The target is a YlbF family regulator from Enterococcus.

Target sequence: MIYDEAFFEIEDQIDSLVTVIKASETCRNYQIAKQTMHQDPVAQELMRTFSEKKLDFERIEAYGAYAPDFKEKKRAMRTAKRQLDLNEQVSEYRWSETQLQRLLDELTVAISTCFSPTVKVDAGSPFFQSKSSCGGNCHARG

Starting nanobody binder, numbered sequentially along the chain: EVQLVESGGGVVQPGGSLRLSCVASRITKSIDGMAWYRQTPGNQRDWLATIDNEGDPNYADSVKGRFTVSRDNAKNTVYLQMNSLRPEDTALYYCRDLDYGYWGQGTLVTVSS

A model of the two together, with the target as the first chain:
């Protein structure tokens, strides 16, 4: 990579873009929803309940049909997961996360298509990698 | 990455019916649970219905008796049958998977005379 005047201008434009994104209503809604969920005692209790039921099921999962309470513990875990996911604060957090992810994905596509439809942008830079829309948050492991 | 696509929205007269579809793609397993929501301008999304992997539905009081959720696991599709539609049912309708938490982009339903 050549560190010329054009490269340093590119870095300045990236910094400006990040500043605008952070000031956007989409990003602010995400931060508010995240904080609101973490401060909500009902959402916190639902998270604790799901974690407890998940652990209970995982302890006996390997035994399958030989575990006398397999179906009961599986159903308890699924019920707790459903109640957690349907909680208003959790749902709003996931919604706002999805909107932010869509914004970042649109930016990535716009940058890529400026060169050609076949050029793939390598996300090696922290700016692009920190925008992974499906980091640990997108997988519904419980 | 899971992708949810809603379809079936449109313009309908009061008392009419529509069936919405939500197709999940780019998945390796059947979706365990799915929910329907709707949103009017200036408001948060309202939960309408949920269906689990066994086909057991739950409904919000506001739509109970008029809306029916169902699923076709072979097609990874969830349906919302909406009957006796009213002007207040005008909204953007979303599906949401309850395994991964993804949302679709929505389909517009307009009920007007």
């Amino acid at each position: 990579m050549i560190y010329d005047e054009a490269f340093f201008e590119i870095e300045d434009q990236i910094d400006s873009l990040v500043t605008v994104i952070k000031a956007s209503e989409t990003c602010r809604n995400y931060q508010i929803a995240k904080q609101t969920m973490h401060q909500d005692p009902v959402a916190q209790e639902l998270m604790r309940t799901f974690s407890e039921k998940k652990l209970d099921f995982e302890r006996i999962e390997a035994y399958g049909a030989y575990a006398p309470d397999f179906k009961e513990k599986k159903r308890a875990m699924r019920t707790a997961k459903r109640q957690l996911d349907l909680n208003e604060q959790v749902s709003e957090y996931r919604w706002s996360e999805t909107q932010l992810q869509r914004l970042l994905d649109e930016l990535t596509v716009a940058i890529s298509t400026c060169f050609s439809p076949t050029v793939k942008v390598d996300a090696g830079s922290p700016f692009f990698q920190s925008k992974s829309s499906c980091g640990g948050n997108c997988h519904a492991r419980g | 990455e899971v992708q949810l696509v809603e379809s079936g929205g449109g313009v309908v007269q009061p008392g009419g019916s529509l069936r919405l579809s939500c197709v999940a793609s780019r998945i390796t397993k059947s979706i365990d649970g799915m929910a329907w929501y709707r949103q009017t301008p200036g408001n948060q999304r309202d939960w309408l219905a949920t269906i689990d992997n066994e086909g057991d539905p739950n409904y919000a009081d506001s739509v109970k008796g008029r809306f029916t959720v169902s699923r076709d696991n072979a097609k990874n599709t969830v349906y919302l049958q909406m009957n006796s539609l009213r002007p207040e049912d005008t909204a953007l309708y979303y599906c949401r998977d309850l395994d991964y938490g993804y949302w679709g982009q929505g389909t517009l339903v307009t009920v007007s005379s």

Every structure here, and every judgement that binding rises, falls or holds, is computed rather than measured.

## Step 1: positions 50 and 52

What's the verdict on p.Thr50Ala+p.Asp52Gln in the starting binder?

Prediction: Unfavourable, with weaker binding. In CDR2, Thr50 grazes target Arg82 and Leu86, while Asp52 forms a salt bridge with Arg82. The variant has no reliable pose. Losing that charge pair is a plausible cause, though the two mutations are not separated.

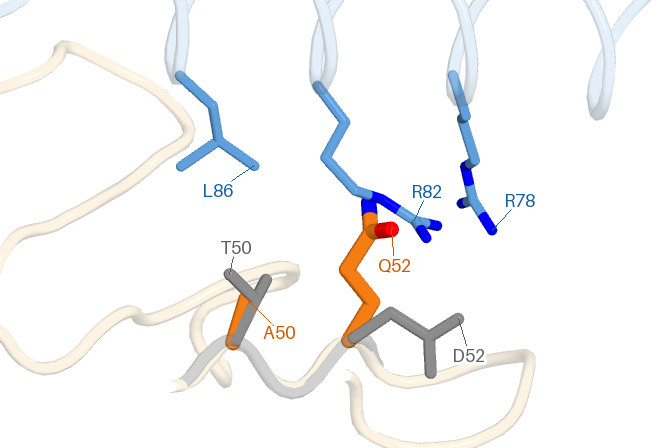
Mutations p.Thr50Ala+p.Asp52Gln overlaid on the earlier pose near Arg78, Arg82 and Leu86, with old side chains gray, new ones orange and target residues blue. These views use one predicted model apiece and draw its polar contacts as dashes; the description keeps to bonds found in a majority of the models.

## Step 2: position 98

Classify p.Leu98Lys as affinity-enhancing, affinity-reducing or neutral.

Prediction: Affinity-reducing. Leu98, in CDR3, makes a backbone hydrogen bond to target Lys81. With lysine, the binder cannot be placed confidently, perhaps because target Lys81 and Arg82 repel another positive charge.

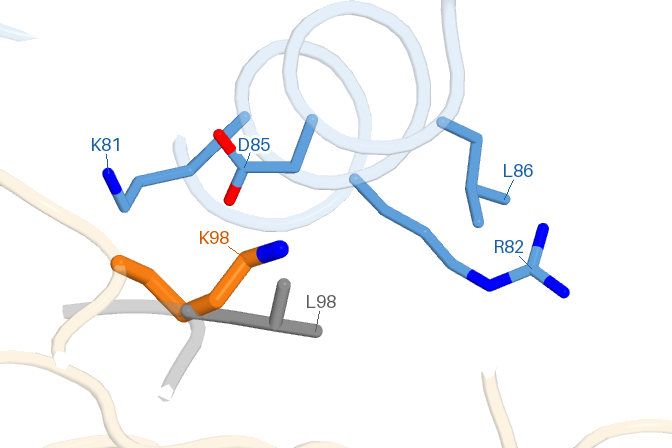
Mutation p.Leu98Lys beside target Lys81, Arg82, Asp85 and Leu86.

## Step 3: positions 30 and 53

True or false: p.Ser30Asp+p.Asn53Ser would cost the binder some binding.

Prediction: False; binding is about the same. Ser53 in CDR2 loses asparagine's hydrogen bond to target Arg78, which CDR1 position 30 now brushes as aspartate. Binder Leu98 gains packing against target Leu86. These changes may offset one another, and the starting design stays.

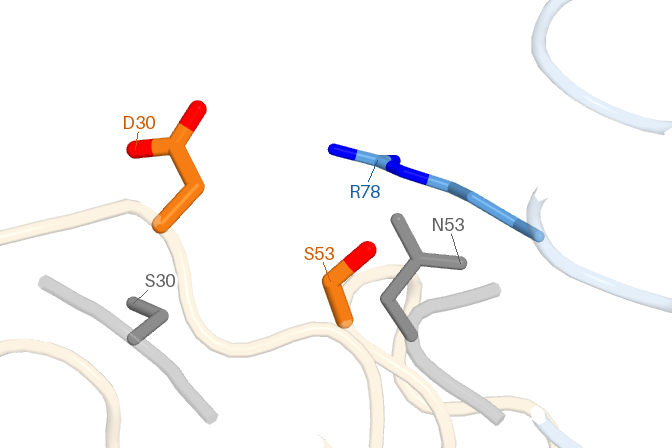
Mutations p.Ser30Asp+p.Asn53Ser with target Arg78.

## Step 4: position 99

Evaluate the effect of p.Asp99Glu on affinity.

Prediction: Affinity decreases. Asp99 in CDR3 only skims target Lys81, yet lengthening it by one carbon, with the same charge, leaves the pose uncertain. So faint a contact does not explain the loss.

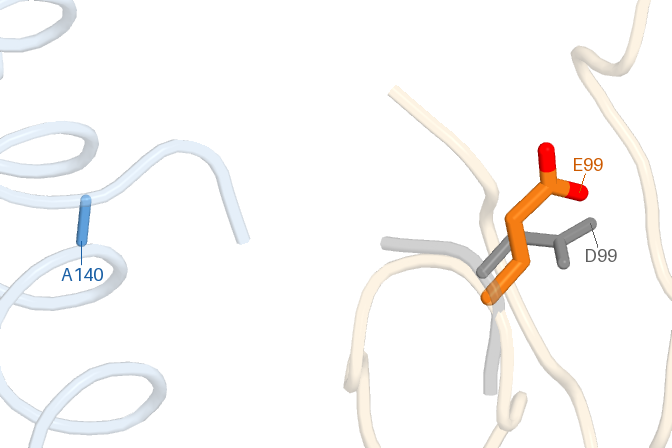
Mutation p.Asp99Glu with target Ala140.

## Step 5: positions 53, 58 and 100

Could you say whether p.Asn53Phe+p.Asn58Arg+p.Tyr100Leu is favourable for binding?

Prediction: No, unfavourable. In CDR2, Asn53 hydrogen-bonds to target Arg78 and Asn58 lightly touches Arg82; CDR3's Tyr100 has no steady partner. No dependable pose emerges for the variant. Placing arginine near target Arg82 may hurt, but any of the three could be responsible.

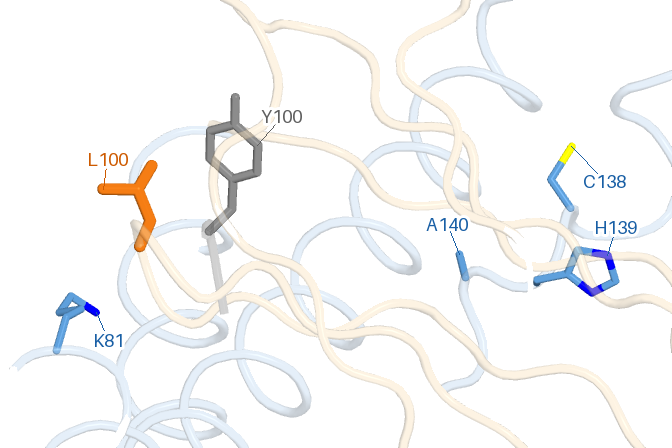
Mutation p.Tyr100Leu with target Lys81, Cys138, His139 and Ala140.

## Step 6: position 58

Sort p.Asn58Trp into one of three bins: stronger binder, weaker binder or no change.

Prediction: Weaker binder. Binder Asn58 just reaches target Arg82, and with tryptophan the docking becomes uncertain. This edge of the interface may lack room for a large ring.

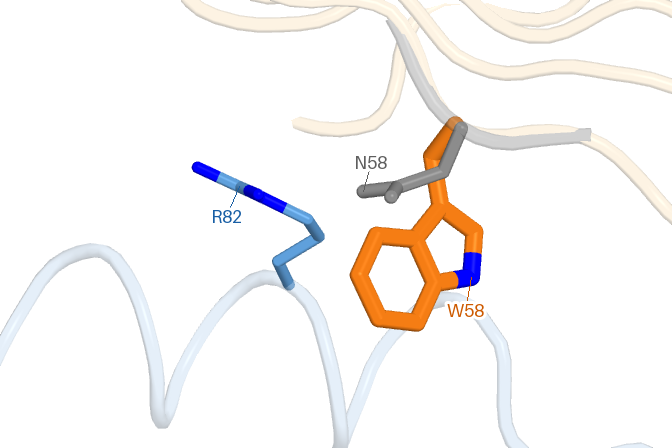
Mutation p.Asn58Trp overlaid on the earlier pose beside target Arg82.

## Step 7: position 98

What's the verdict on p.Leu98Asn?

Prediction: Unfavourable, with weaker binding and no settled pose. Binder Leu98 bonds to target Lys81 through its backbone, which asparagine could also do. As both lysine and asparagine fare worse, the hydrophobic side chain itself probably matters.

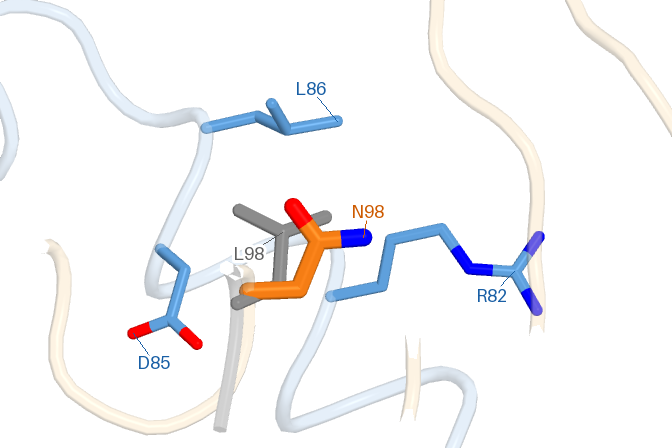
Mutation p.Leu98Asn overlaid on the earlier pose near target Arg82, Asp85 and Leu86.

## Step 8: positions 58, 99 and 100

Is p.Asn58Ser+p.Asp99Glu+p.Tyr100Trp affinity-enhancing, affinity-reducing or neutral?

Prediction: Affinity-reducing. Binder Asn58 and Asp99 graze target Arg82 and Lys81 respectively, Tyr100 has no lasting contact, and the variant's placement is unclear. Glu99 is already unfavourable alone, and its companions do not rescue it.

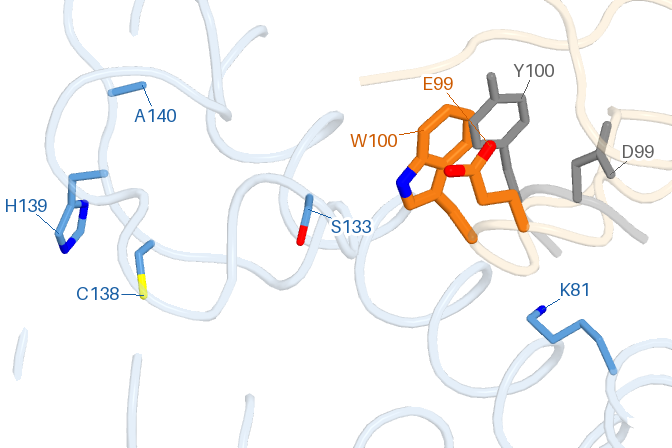
Mutations p.Asp99Glu+p.Tyr100Trp with target Lys81, Ser133, Cys138, His139 and Ala140.

## Step 9: positions 33 and 53

True or false: p.Gly33Ser+p.Asn53Ser would weaken binding.

Prediction: False; binding is roughly retained. CDR1 position 33 makes no steady contact either way, and here binder Ser53 keeps the hydrogen bond to target Arg78, as a small polar residue can. Framework Gln44 stops packing on target Glu92. The starting design remains the best design so far.

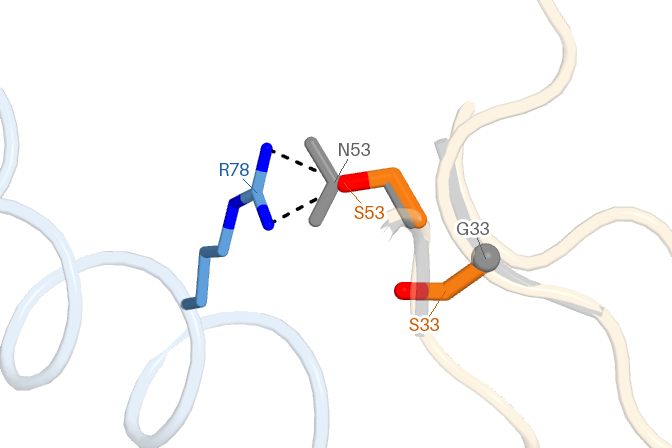
Mutations p.Gly33Ser+p.Asn53Ser near target Arg78, with the old binder overlaid on the new pose.

## Step 10: positions 54, 99 and 101

Evaluate the effect of p.Glu54Leu+p.Asp99Thr+p.Gly101Trp on affinity.

Prediction: Affinity decreases. Glu54 in CDR2 forms a salt bridge with target Arg75, while CDR3's Asp99 and Gly101 brush target Lys81 and Arg94 respectively. The variant finds no convincing pose. Removing two acids opposite a basic surface could be costly, as could tryptophan's bulk.

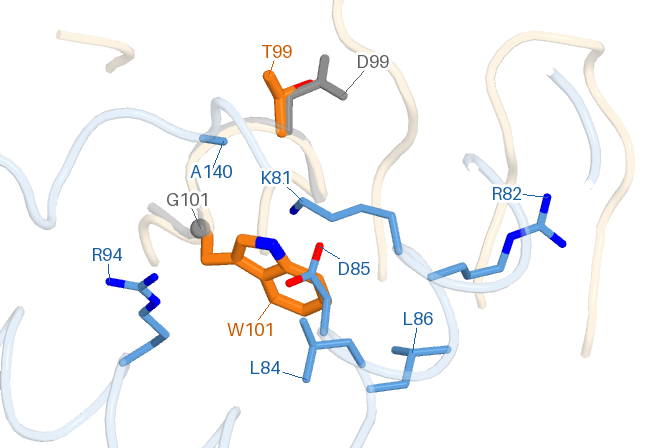
Mutations p.Asp99Thr+p.Gly101Trp overlaid on the earlier pose near target Lys81, Asp85 and Arg94.

## Step 11: position 101

Would you say p.Gly101Asn is a favourable change for binding?

Prediction: Yes, strongly favourable. Where glycine only skims target Arg94, binder Asn101 packs against it. Framework Tyr37 gains a hydrogen bond to target Ser91, although framework Gln105 stops packing on target Arg102. A compact polar side chain probably fills a gap and may steady CDR3. This becomes the best design so far.

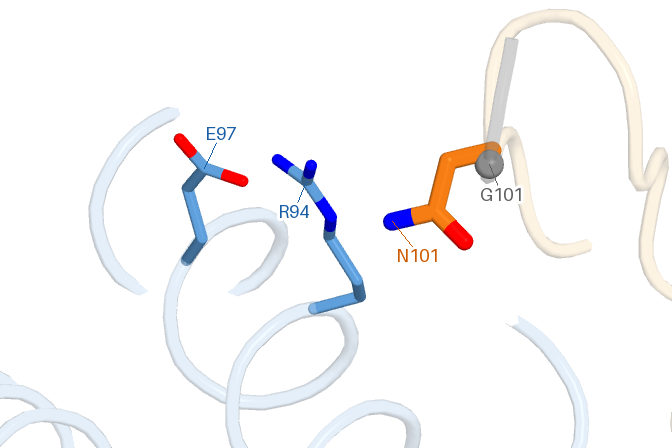
Mutation p.Gly101Asn beside target Arg94 and Glu97.

## Step 12: position 99

Sort p.Asp99Thr, added to the Asn101 design: stronger binder, weaker binder or no change?

Prediction: Much weaker binder. Binder Asp99 still has only a glancing contact with target Lys81, yet threonine leaves no trustworthy pose. Since glutamate also fares worse, aspartate's length and charge together may support the loop's shape; the contacts do not settle this.

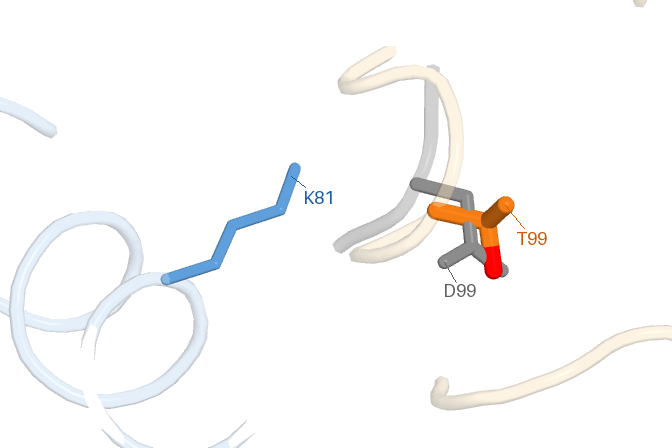
Mutation p.Asp99Thr with target Lys81.

## Step 13: positions 26 and 98

What's the verdict on p.Arg26Gln+p.Leu98Gln?

Prediction: Unfavourable, with weaker binding. CDR1 position 26 has no steady contact before or after. Binder Leu98 now packs on target Leu86 as well as bonding to Lys81; glutamine gives up both and rests against Asp85. The pose shifts, so binder Arg96 loses its packing on target Ser91 and nears the like-charged Arg94. Polarity at position 98 is again the likely problem.

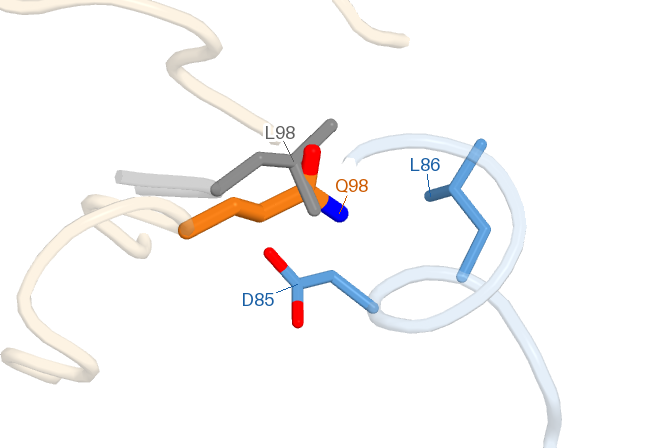
Mutation p.Leu98Gln beside target Asp85 and Leu86.

## Step 14: positions 96, 99 and 101

Classify p.Arg96Thr+p.Asp99Lys+p.Asn101Gly by its effect on affinity.

Prediction: Strongly affinity-reducing, with no credible pose. CDR3's Arg96 hydrogen-bonds to target Ser91 and the Asp85 backbone, which short threonine is unlikely to reach together. Binder position 99 turns positive beside target Lys81, and the asparagine that packs on target Arg94 is removed. All three may contribute.

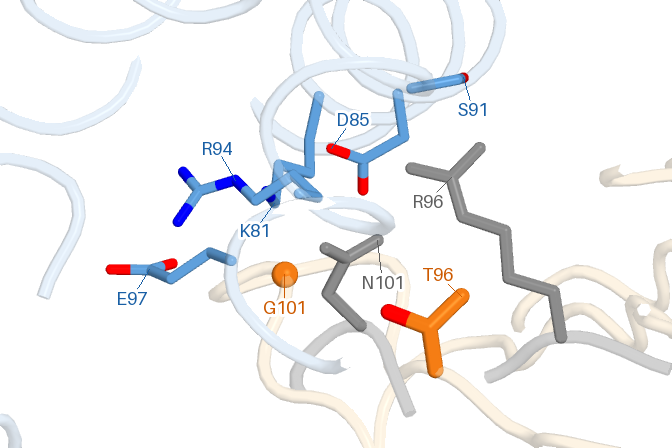
Mutations p.Arg96Thr+p.Asn101Gly with target Lys81, Asp85, Ser91, Arg94 and Glu97.

## Step 15: positions 31 and 98

True or false: p.Ile31Thr+p.Leu98Phe would cost the binder some binding.

Prediction: False; it gains binding. Binder Phe98 keeps the backbone bond to target Lys81 and extends leucine's packing from Leu86 to Arg82 and Asp85. CDR1 position 31, previously without a partner, grazes target Arg78 as threonine.

Binder Asp32 gains a salt bridge with target Lys81 and a backbone hydrogen bond to Arg82. Binder Gln105 packs on target Arg102 again, while Tyr37 loses its bond to Ser91. The broad hydrophobic ring plausibly helps, though it is not tested alone. Both mutations join the best design so far.

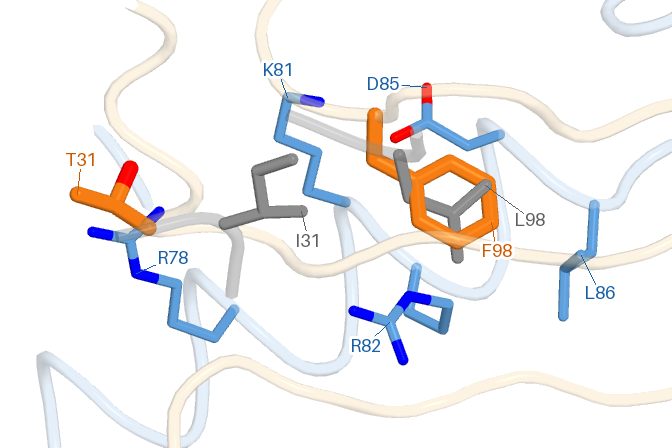
Mutations p.Ile31Thr+p.Leu98Phe with target Arg78, Lys81, Arg82, Asp85 and Leu86.

## Step 16: positions 32, 96 and 101

Evaluate the effect of p.Asp32Val+p.Arg96Asn+p.Asn101Gln on affinity.

Prediction: Affinity decreases sharply, and the pose is unresolved. Valine cannot reproduce binder Asp32's salt bridge with target Lys81. Asparagine lacks the reach of binder Arg96 across target Asp85 and Ser91, and glutamine lengthens the side chain resting on target Arg94. Their individual costs are unknown.

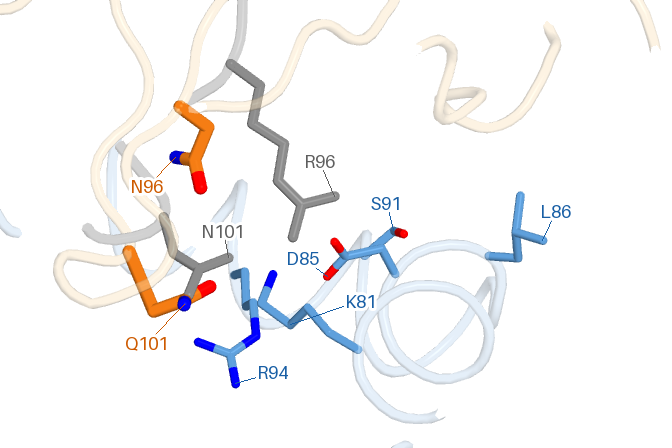
Mutations p.Arg96Asn+p.Asn101Gln with target Lys81, Asp85, Leu86, Ser91 and Arg94.

## Step 17: positions 53, 55 and 102

Could you say whether p.Asn53Pro+p.Gly55Glu+p.Tyr102Ile is favourable for binding?

Prediction: Yes, favourable. CDR2's Asn53 and Gly55 have no steady contacts in the best design so far. Pro53 brushes target Arg78, and Glu55 forms salt bridges with target Arg75 and Arg78. In CDR3, Tyr102 packs on target Thr98 and Gln101, whereas isoleucine only grazes Thr98.

Binder Asp52 regains its salt bridge with target Arg82, while Asp32 loses its backbone bond there. The added charge pairing may outweigh the lost packing, but no mutation is isolated. All three are kept.

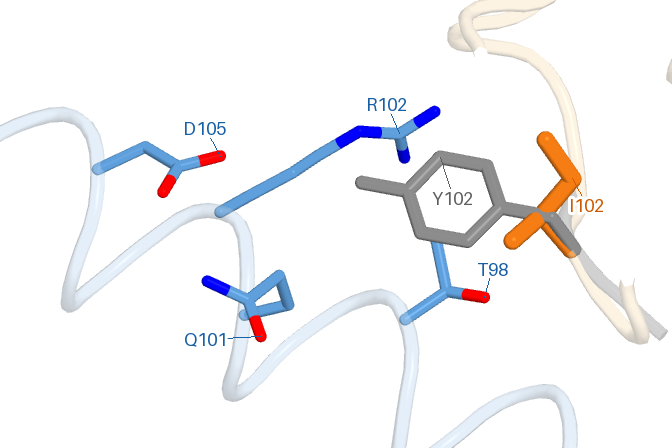
Mutation p.Tyr102Ile with target Thr98, Gln101, Arg102 and Asp105.

## What the target wants

The best design overall carries p.Ile31Thr+p.Asn53Pro+p.Gly55Glu+p.Leu98Phe+p.Gly101Asn+p.Tyr102Ile. It is predicted to bind far better than the start, with a confidently modelled interface.

Final binder sequence: EVQLVESGGGVVQPGGSLRLSCVASRITKSTDGMAWYRQTPGNQRDWLATIDPEEDPNYADSVKGRFTVSRDNAKNTVYLQMNSLRPEDTALYYCRDFDYNIWGQGTLVTVSS

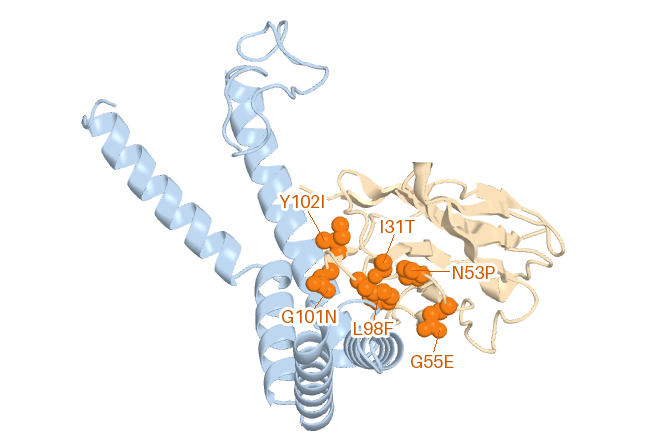
The final complex, with the target pale blue, the binder pale orange and side chains that differ from the start as orange spheres.

The predictions favour acids opposite the target's basic helical patch: binder Asp32 at Lys81 and Arg82, Asp52 at Arg82, and Glu55 at Arg75 and Arg78. In CDR3, they favour long Arg96 reaching target Asp85 and Ser91, hydrophobic Phe98 over Arg82, Asp85 and Leu86, and compact Asn101 against Arg94. Only Asn101 shows its benefit as a single mutation.

The framework carries the rest. Binder Arg45 pairs with target Glu92, and Trp47 packs on Leu86. Binder Arg45, Tyr94 and Trp103 pack on target Trp95, while binder positions 103 to 105 engage target Arg102.

The predictions argue against polar or positive residues at binder position 98, tryptophan at 58 and, less directly, removing the charges at 32, 52 and 96. They also favour leaving Asp99 in place, however slight its contact appears.